The target is DNA-directed RNA polymerases I, II, and III subunit RPABC3, from Pucciniales: MADSSLLFDDLFTITNVDKDGKKFDRVSRLNASSTNHSMTLVLDFNVELYPLKVGDSFALALSSSLTPEGEKDSGIETQSWRLEEGKGGLADEYEYVMYGKLYKFDSGASDSVTAYISFGGLLMALTGDYRHLDRLTVGQMVFLLMRR

The starting design is a 68-residue minibinder: QSYLERKINVIYVNGKLVVAVLGSEEKAKEIVKLYKKYYKDVEVEKVTLKEFLKRLDKYEDFQVIFIR

Computed backbone of the complex, before any changes:
Amino acid sequence: MADSSLLFDDLFTITNVDKDGKKFDRVSRLNASSTNHSMTLVLDFNVELYPLKVGDSFALALSSSLTPEGEKDSGIETQSWRLEEGKGGLADEYEYVMYGKLYKFDSGASDSVTAYISFGGLLMALTGDYRHLDRLTVGQMVFLLMRR
Amino acid sequence: QSYLERKINVIYVNGKLVVAVLGSEEKAKEIVKLYKKYYKDVEVEKVTLKEFLKRLDKYEDFQVIFIR
């Protein structure tokens, strides 16, 4: 964990995909689980822009920033133009990004918590051990990043 | 130029920002075609990533998707 803007990352496998019936943006709701950290995920996503189906695996990250090393000391900011030529920002490592707000935490059984995030009305529920979610804060704006 | 000065394609539907395409012009055209299945007023604007991120702070109630 070297990047202070990185709030969460894990690998998920989709166990179910439901359509929500809306015609104008083709939103589906996926259910997924991580095998490594016993996390479960419910996520609304735009299936026409980013097709996913049961059995697919994807990496998911939550970050407070998209800028590369933007929280670095002052000397790093003066070198950002060099990164254009060989590197991009965090979004360049992923295929699908949404911007939203964490609006609620709920406690579950034992050490389990659920973080609820809204991306302009598309909902996310991320459930697991509180120690995996300890960088998240209610009211925080976050970027959700996905890649297969 | 810096990462924040990279040009991206931003797509509007009925005057509202709906998606930003970080990838190619070809990808932007694909996305426009998808939205035109449902809407008649679909426009594309090239802006810097910096300008787009400033606009995100004003769109708390809307979905915004970056696509590569």

The site combines target strands, which carry Y96, V97, Y99 and F143, with nearby loops. The binder's strand 4 pairs with the backbone of target V97, helix 1 lies against target E48 and L49, and helix 2 covers target Y99 and F143. The binder's N-terminal loop meets the target around T67 and D92.

All structures and binding outcomes here come from computation, and none has been measured. Each trial is compared with the template, the best design up to that point.

## Trial 1

Problem: What does Q1M do at the binder's N-terminus?

Solution: Predicted binding is about the same, so the template stays. Glutamine and methionine both merely graze target E84, and new packing of binder R68 against target E95 brings no clear benefit.

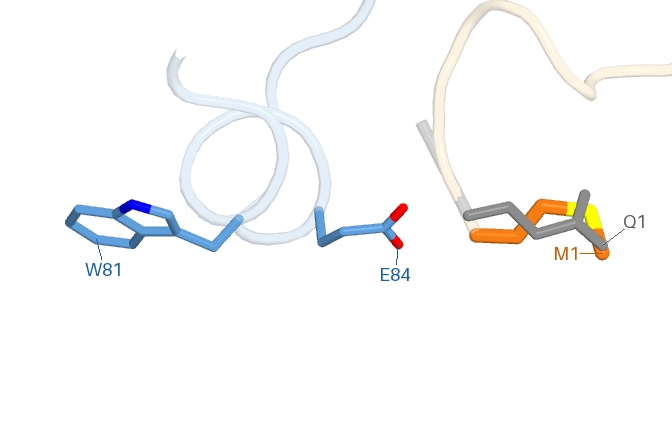
Q1M near target W81 and E84, with the old side chain gray, the new one orange and target residues blue. Dashes in these pictures mark polar contacts in a single prediction; the discussion ignores those that don't recur across predictions.

## Trial 2

Problem: How do I31Q and Y38W, both in helix 1, fare together?

Solution: The design is predicted to bind more weakly, and both changes are dropped. Binder I31 rests against target L49, which the polar glutamine hardly reaches. Tryptophan shifts position 38 from target K23 and F24 to R26 and E48. This trial alone cannot separate the two effects.

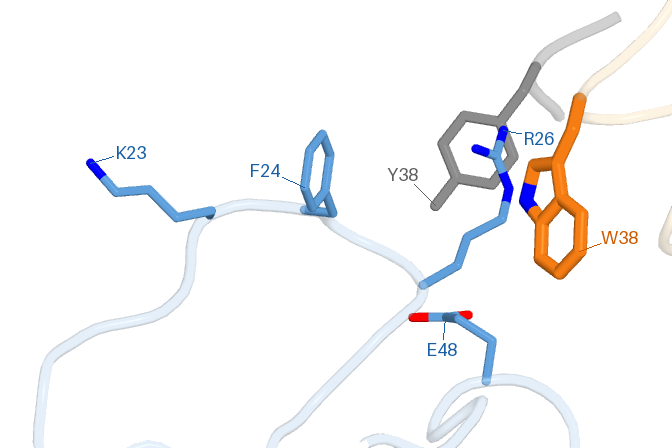
Y38W with target K23, F24, R26 and E48.

## Trial 3

Problem: What does Y38W do alone?

Solution: Predicted binding is essentially unchanged, and Y38 stays. The larger ring again trades target K23 and F24 for R26 and E48, while binder Y35 gains contact with target L49. This points to I31Q as the cost in trial 2, probably through lost hydrophobic packing.

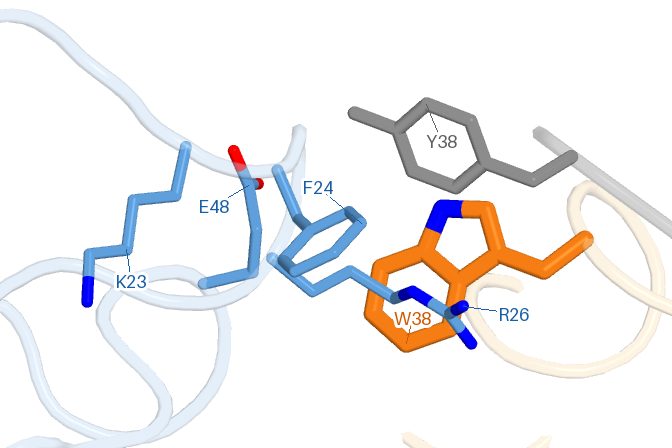
Y38W beside target K23, F24, R26 and E48.

## Trial 4

Problem: What follows from combining L22V, in a loop, with Y38F?

Solution: The pair is predicted to diminish binding and is discarded. Either residue at position 22 only brushes target A91. Lacking the hydroxyl, binder F38 leaves target K23 and F24 and scarcely meets E48. Binder Y35 gains a hydrogen bond to target N46 and packing with L49, apparently too little to compensate. Neither change can be blamed alone.

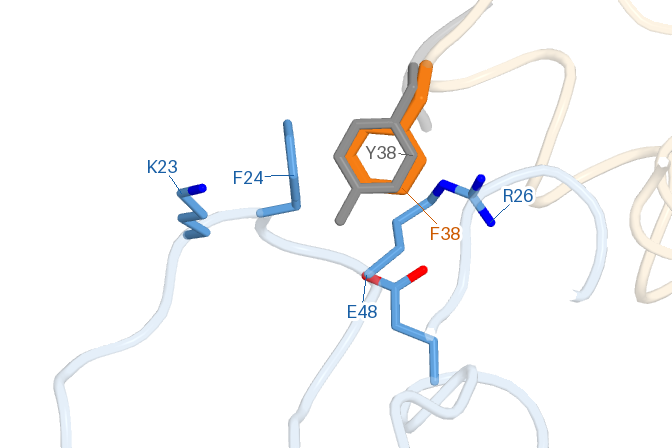
Y38F with target K23, F24, R26 and E48.

## Trial 5

Problem: How does strand 4 respond to I65T and F66D?

Solution: Predicted binding is weaker, so neither is kept. Binder I65 lies against target N46, L49 and Y96, and binder F66 against target L66 and V97. That packing disappears: the backbone hydrogen bond to target V97 passes from binder position 66 to T65, and the aspartate only skims target E95. Binder Y3 gains a hydrogen bond to the target's L66 backbone, but small polar side chains on this strand probably leave too much hydrophobic surface uncovered.

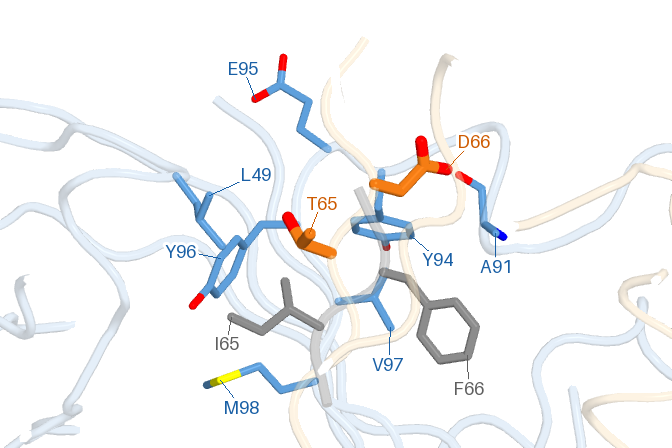
I65T and F66D with target L49, E95, Y96 and V97.

## Trial 6

Problem: Does S2N, in the N-terminal loop, alter predicted binding?

Solution: It stays level, and S2 remains. Neither polar side chain makes lasting contact with the target.

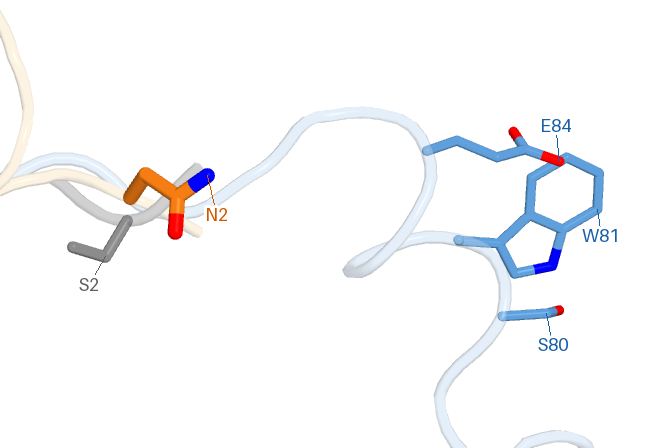
S2N near target S80, W81 and E84.

## Trial 7

Problem: What happens when Q1N shortens the first side chain?

Solution: The design is predicted to bind about as tightly, and the template stands. Only a marginal contact with target E84 is lost.

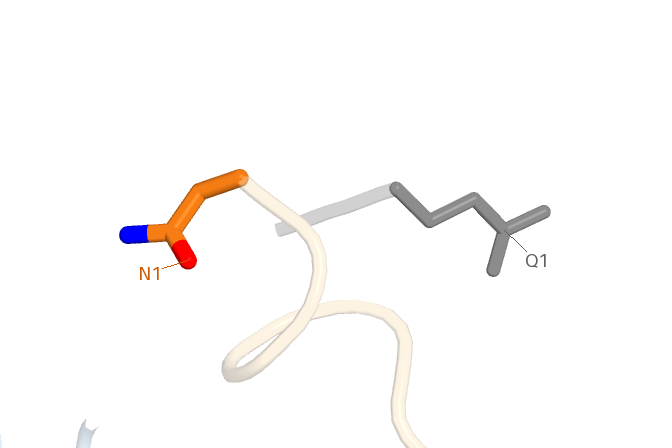
Q1N with the old binder overlaid on the new pose, and no target residue near enough to draw.

## Trial 8

Problem: What about a positive charge there, Q1R?

Solution: Predicted binding is again similar, so Q1 stays. Arginine could in principle pair with target E84, but it finds no stable partner.

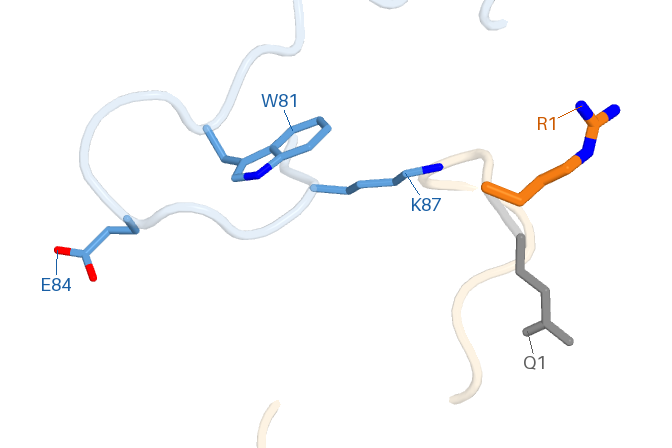
Q1R near target W81, E84 and K87.

## Trial 9

Problem: How does helix 1 take I31W?

Solution: The design is predicted to bind more weakly, and I31 is retained. Both side chains rest on target L49, so the contacts do not explain the loss. Together with I31Q, it suggests that a compact aliphatic residue fits here.

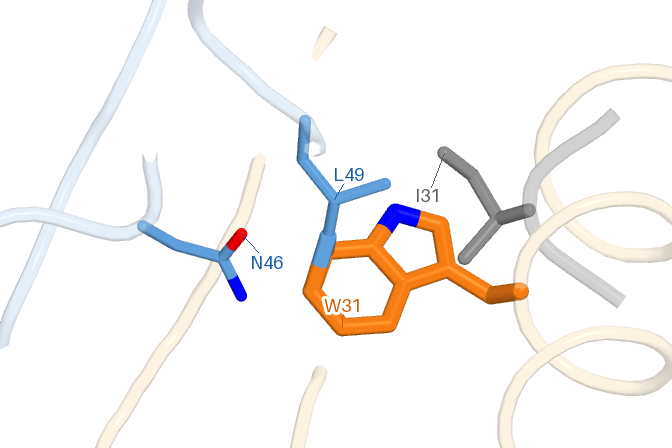
I31W with target N46 and L49.

## Trial 10

Problem: What does Y38R do in the same helix?

Solution: Predicted binding holds steady, and the change is not adopted. Position 38 leaves target K23 and F24 to lie against R26, bringing positive charges close together. Packing may offset the repulsion.

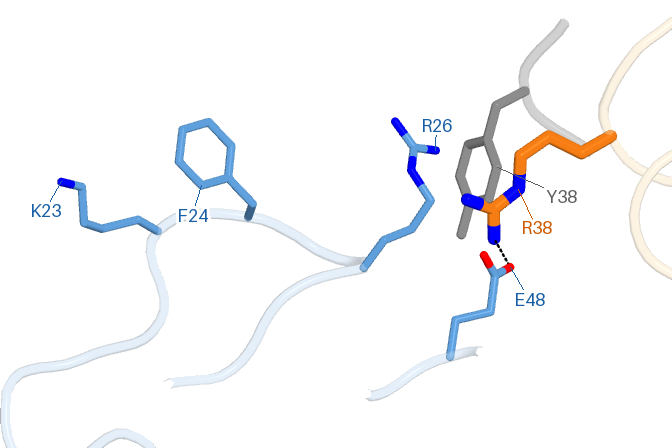
Y38R with target K23, F24, R26 and E48.

## Trial 11

Problem: What is the effect of L53W in helix 2?

Solution: It is predicted to diminish binding, so L53 stays. Tryptophan keeps leucine's contact with target F143 and adds target L66, but binder L4 loses its hold on target T67. The bulky ring may disturb the neighboring fit.

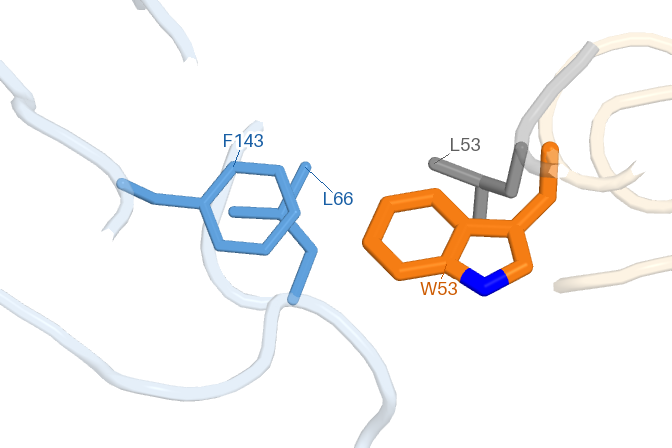
L53W with target L66 and F143.

## Trial 12

Problem: How does F66M fare in strand 4?

Solution: The design is predicted to bind more tightly and becomes the template. Methionine preserves the backbone hydrogen bond and packing with target V97, and contacts target F143 instead of L66. Binder L56 meanwhile loses target F143. A flexible hydrophobic chain may settle here more easily than a rigid ring.

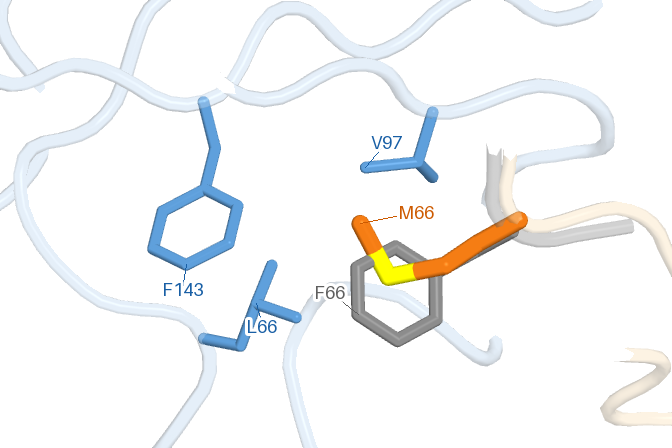
F66M with target L66, V97 and F143.

## Trial 13

Problem: What does Q1M do now that the template carries M66?

Solution: Predicted binding is weaker, and the change is dropped. Neither first residue holds on to the target. Target F143 passes from binder M66 back to L56, and binder Y3 gains contact with target D92. These remote shifts do not clearly explain why a previously neutral change now carries a cost.

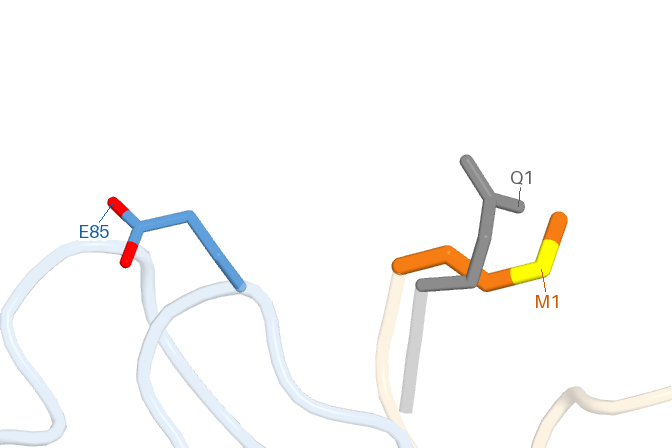
Q1M near target E85.

## Trial 14

Problem: What comes of pairing Q1H with I65F in strand 4?

Solution: The pair is predicted to boost binding, and both enter the template. Position 1 remains unengaged. Binder F65 keeps isoleucine's contacts with target N46, L49, Y96 and M98, and extends to L122. Binder Y38 and Y39 gain hydrogen bonds to target E48 and R26, respectively, while binder M66 loses target F143 and binder R68 loses its backbone pairing with target E95. Fuller coverage of a largely hydrophobic patch is a plausible cause, though neither change is tested alone.

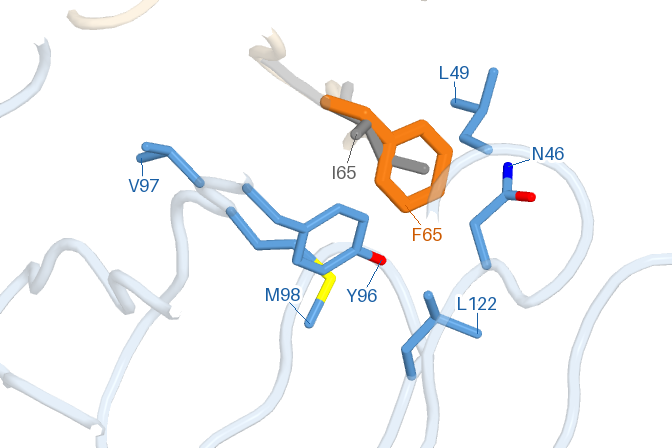
I65F with target N46, L49, Y96, M98 and L122.

## Trial 15

Problem: What does E60I do in the loop after helix 2?

Solution: Predicted binding is stronger, and I60 is carried forward. Glutamate has no lasting partner on the target, whereas isoleucine nestles against target Y99, G100, K101 and M141. Its branched hydrocarbon probably buries nonpolar surface that suits a carboxylate poorly.

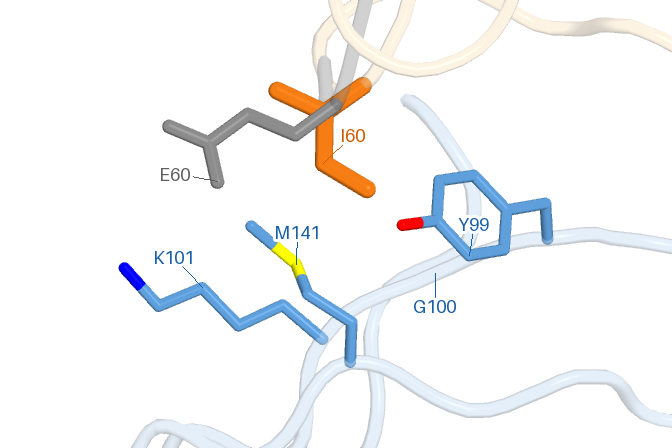
E60I with target Y99, G100, K101 and M141.

## Trial 16

Problem: How does the N-terminal loop respond to L4K?

Solution: Predicted binding is comparable, and L4 stays. Both residues lean on target T67, so lysine's hydrocarbon stem may stand in for leucine.

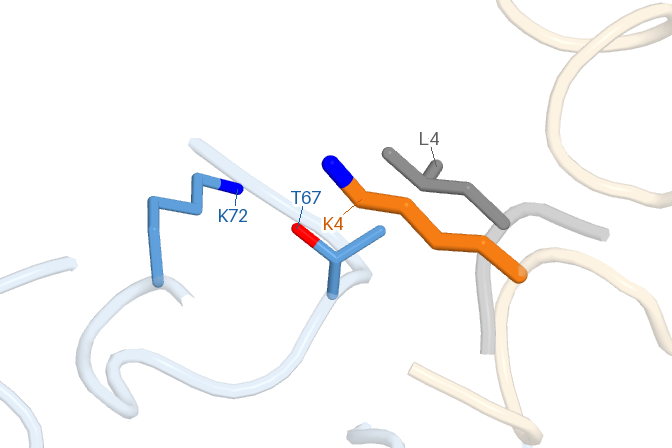
L4K with target T67 and K72.

## Trial 17

Problem: What follows from L34M in helix 1?

Solution: The design is predicted to bind much as before, so L34 remains. Methionine keeps contact with target E48 and adds L49, while binder Y39 loses its hydrogen bond to target R26. The gain and loss may cancel.

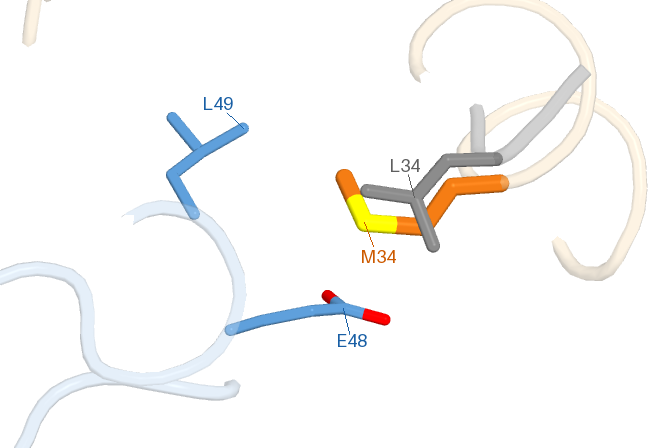
L34M with target E48 and L49.

## Trial 18

Problem: What does F62E do in the loop before strand 4?

Solution: It is predicted to boost binding and joins the template. Both side chains only graze target F119 and G120, so local contacts offer no explanation. Elsewhere, binder Y3 gains hydrogen bonds to the backbones of target L66 and L90, plus packing with A91. The benefit may be indirect, through how the binder sits.

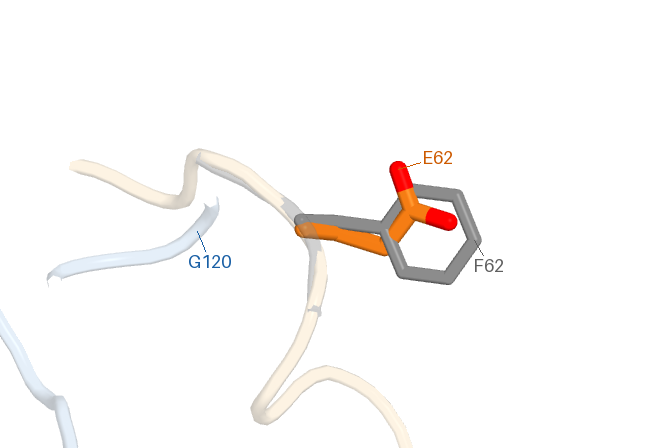
F62E near target G120.

## Trial 19

Problem: How does Y35W fare in helix 1?

Solution: Predicted binding is weaker, and Y35 stays. Tyrosine hardly meets target N46 and L49, whereas tryptophan presses on L49 and hydrogen-bonds to target E48. However, binder Y3 loses its bond to target L90 and packing with A91, and binder I60 loses target Y99, although binder M66 gains target L66. The larger ring may improve its own contacts at the expense of the wider fit.

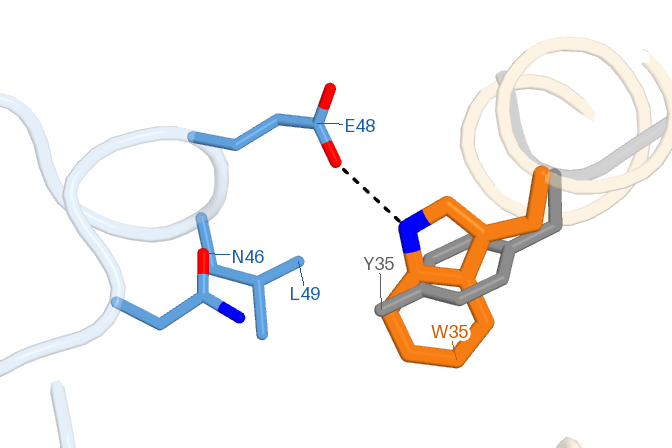
Y35W with target N46, E48 and L49.

## What this target wants

The best design carries Q1H, E60I, F62E, I65F and F66M: HSYLERKINVIYVNGKLVVAVLGSEEKAKEIVKLYKKYYKDVEVEKVTLKEFLKRLDKYIDEQVFMIR

It is predicted to bind far more tightly than the starting design, and its interface is modelled with confidence.

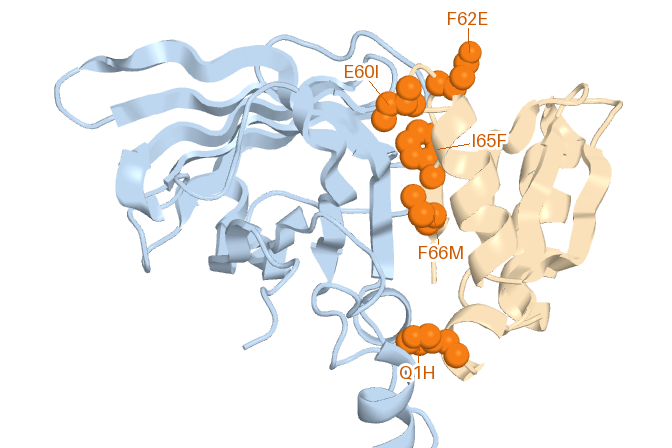
The final complex, with the target pale blue, the binder pale orange and side chains that differ from the start as orange spheres.

The predictions favor a binder strand that pairs with target V97 and covers the nearby surface with hydrophobic side chains: phenylalanine at 65, tested only alongside Q1H, and flexible methionine at 66. They also favor isoleucine at binder position 60, against target Y99 and M141, and glutamate over phenylalanine at the peripheral position 62.

On the binder's helices, the predictions prefer medium-sized aliphatic residues: I31 against target L49, and L53 against target F143. Polar contacts surround this core in the final model. Binder Y3 hydrogen-bonds to the target backbone, binder Y38 and Y39 bond to target E48 and R26, and binder R6 and R68 form salt bridges with target D92. Of these, only position 38 is varied, and it tolerates tryptophan or arginine.

The predictions argue against small polar residues at binder positions 65 and 66 together, the L22V and Y38F pair, and probably glutamine at 31. Single changes at positions 1, 2 and 4 bring no predicted gain. Tryptophan is best avoided at 31, 35 and 53, where predicted binding weakens even when the ring adds contacts of its own.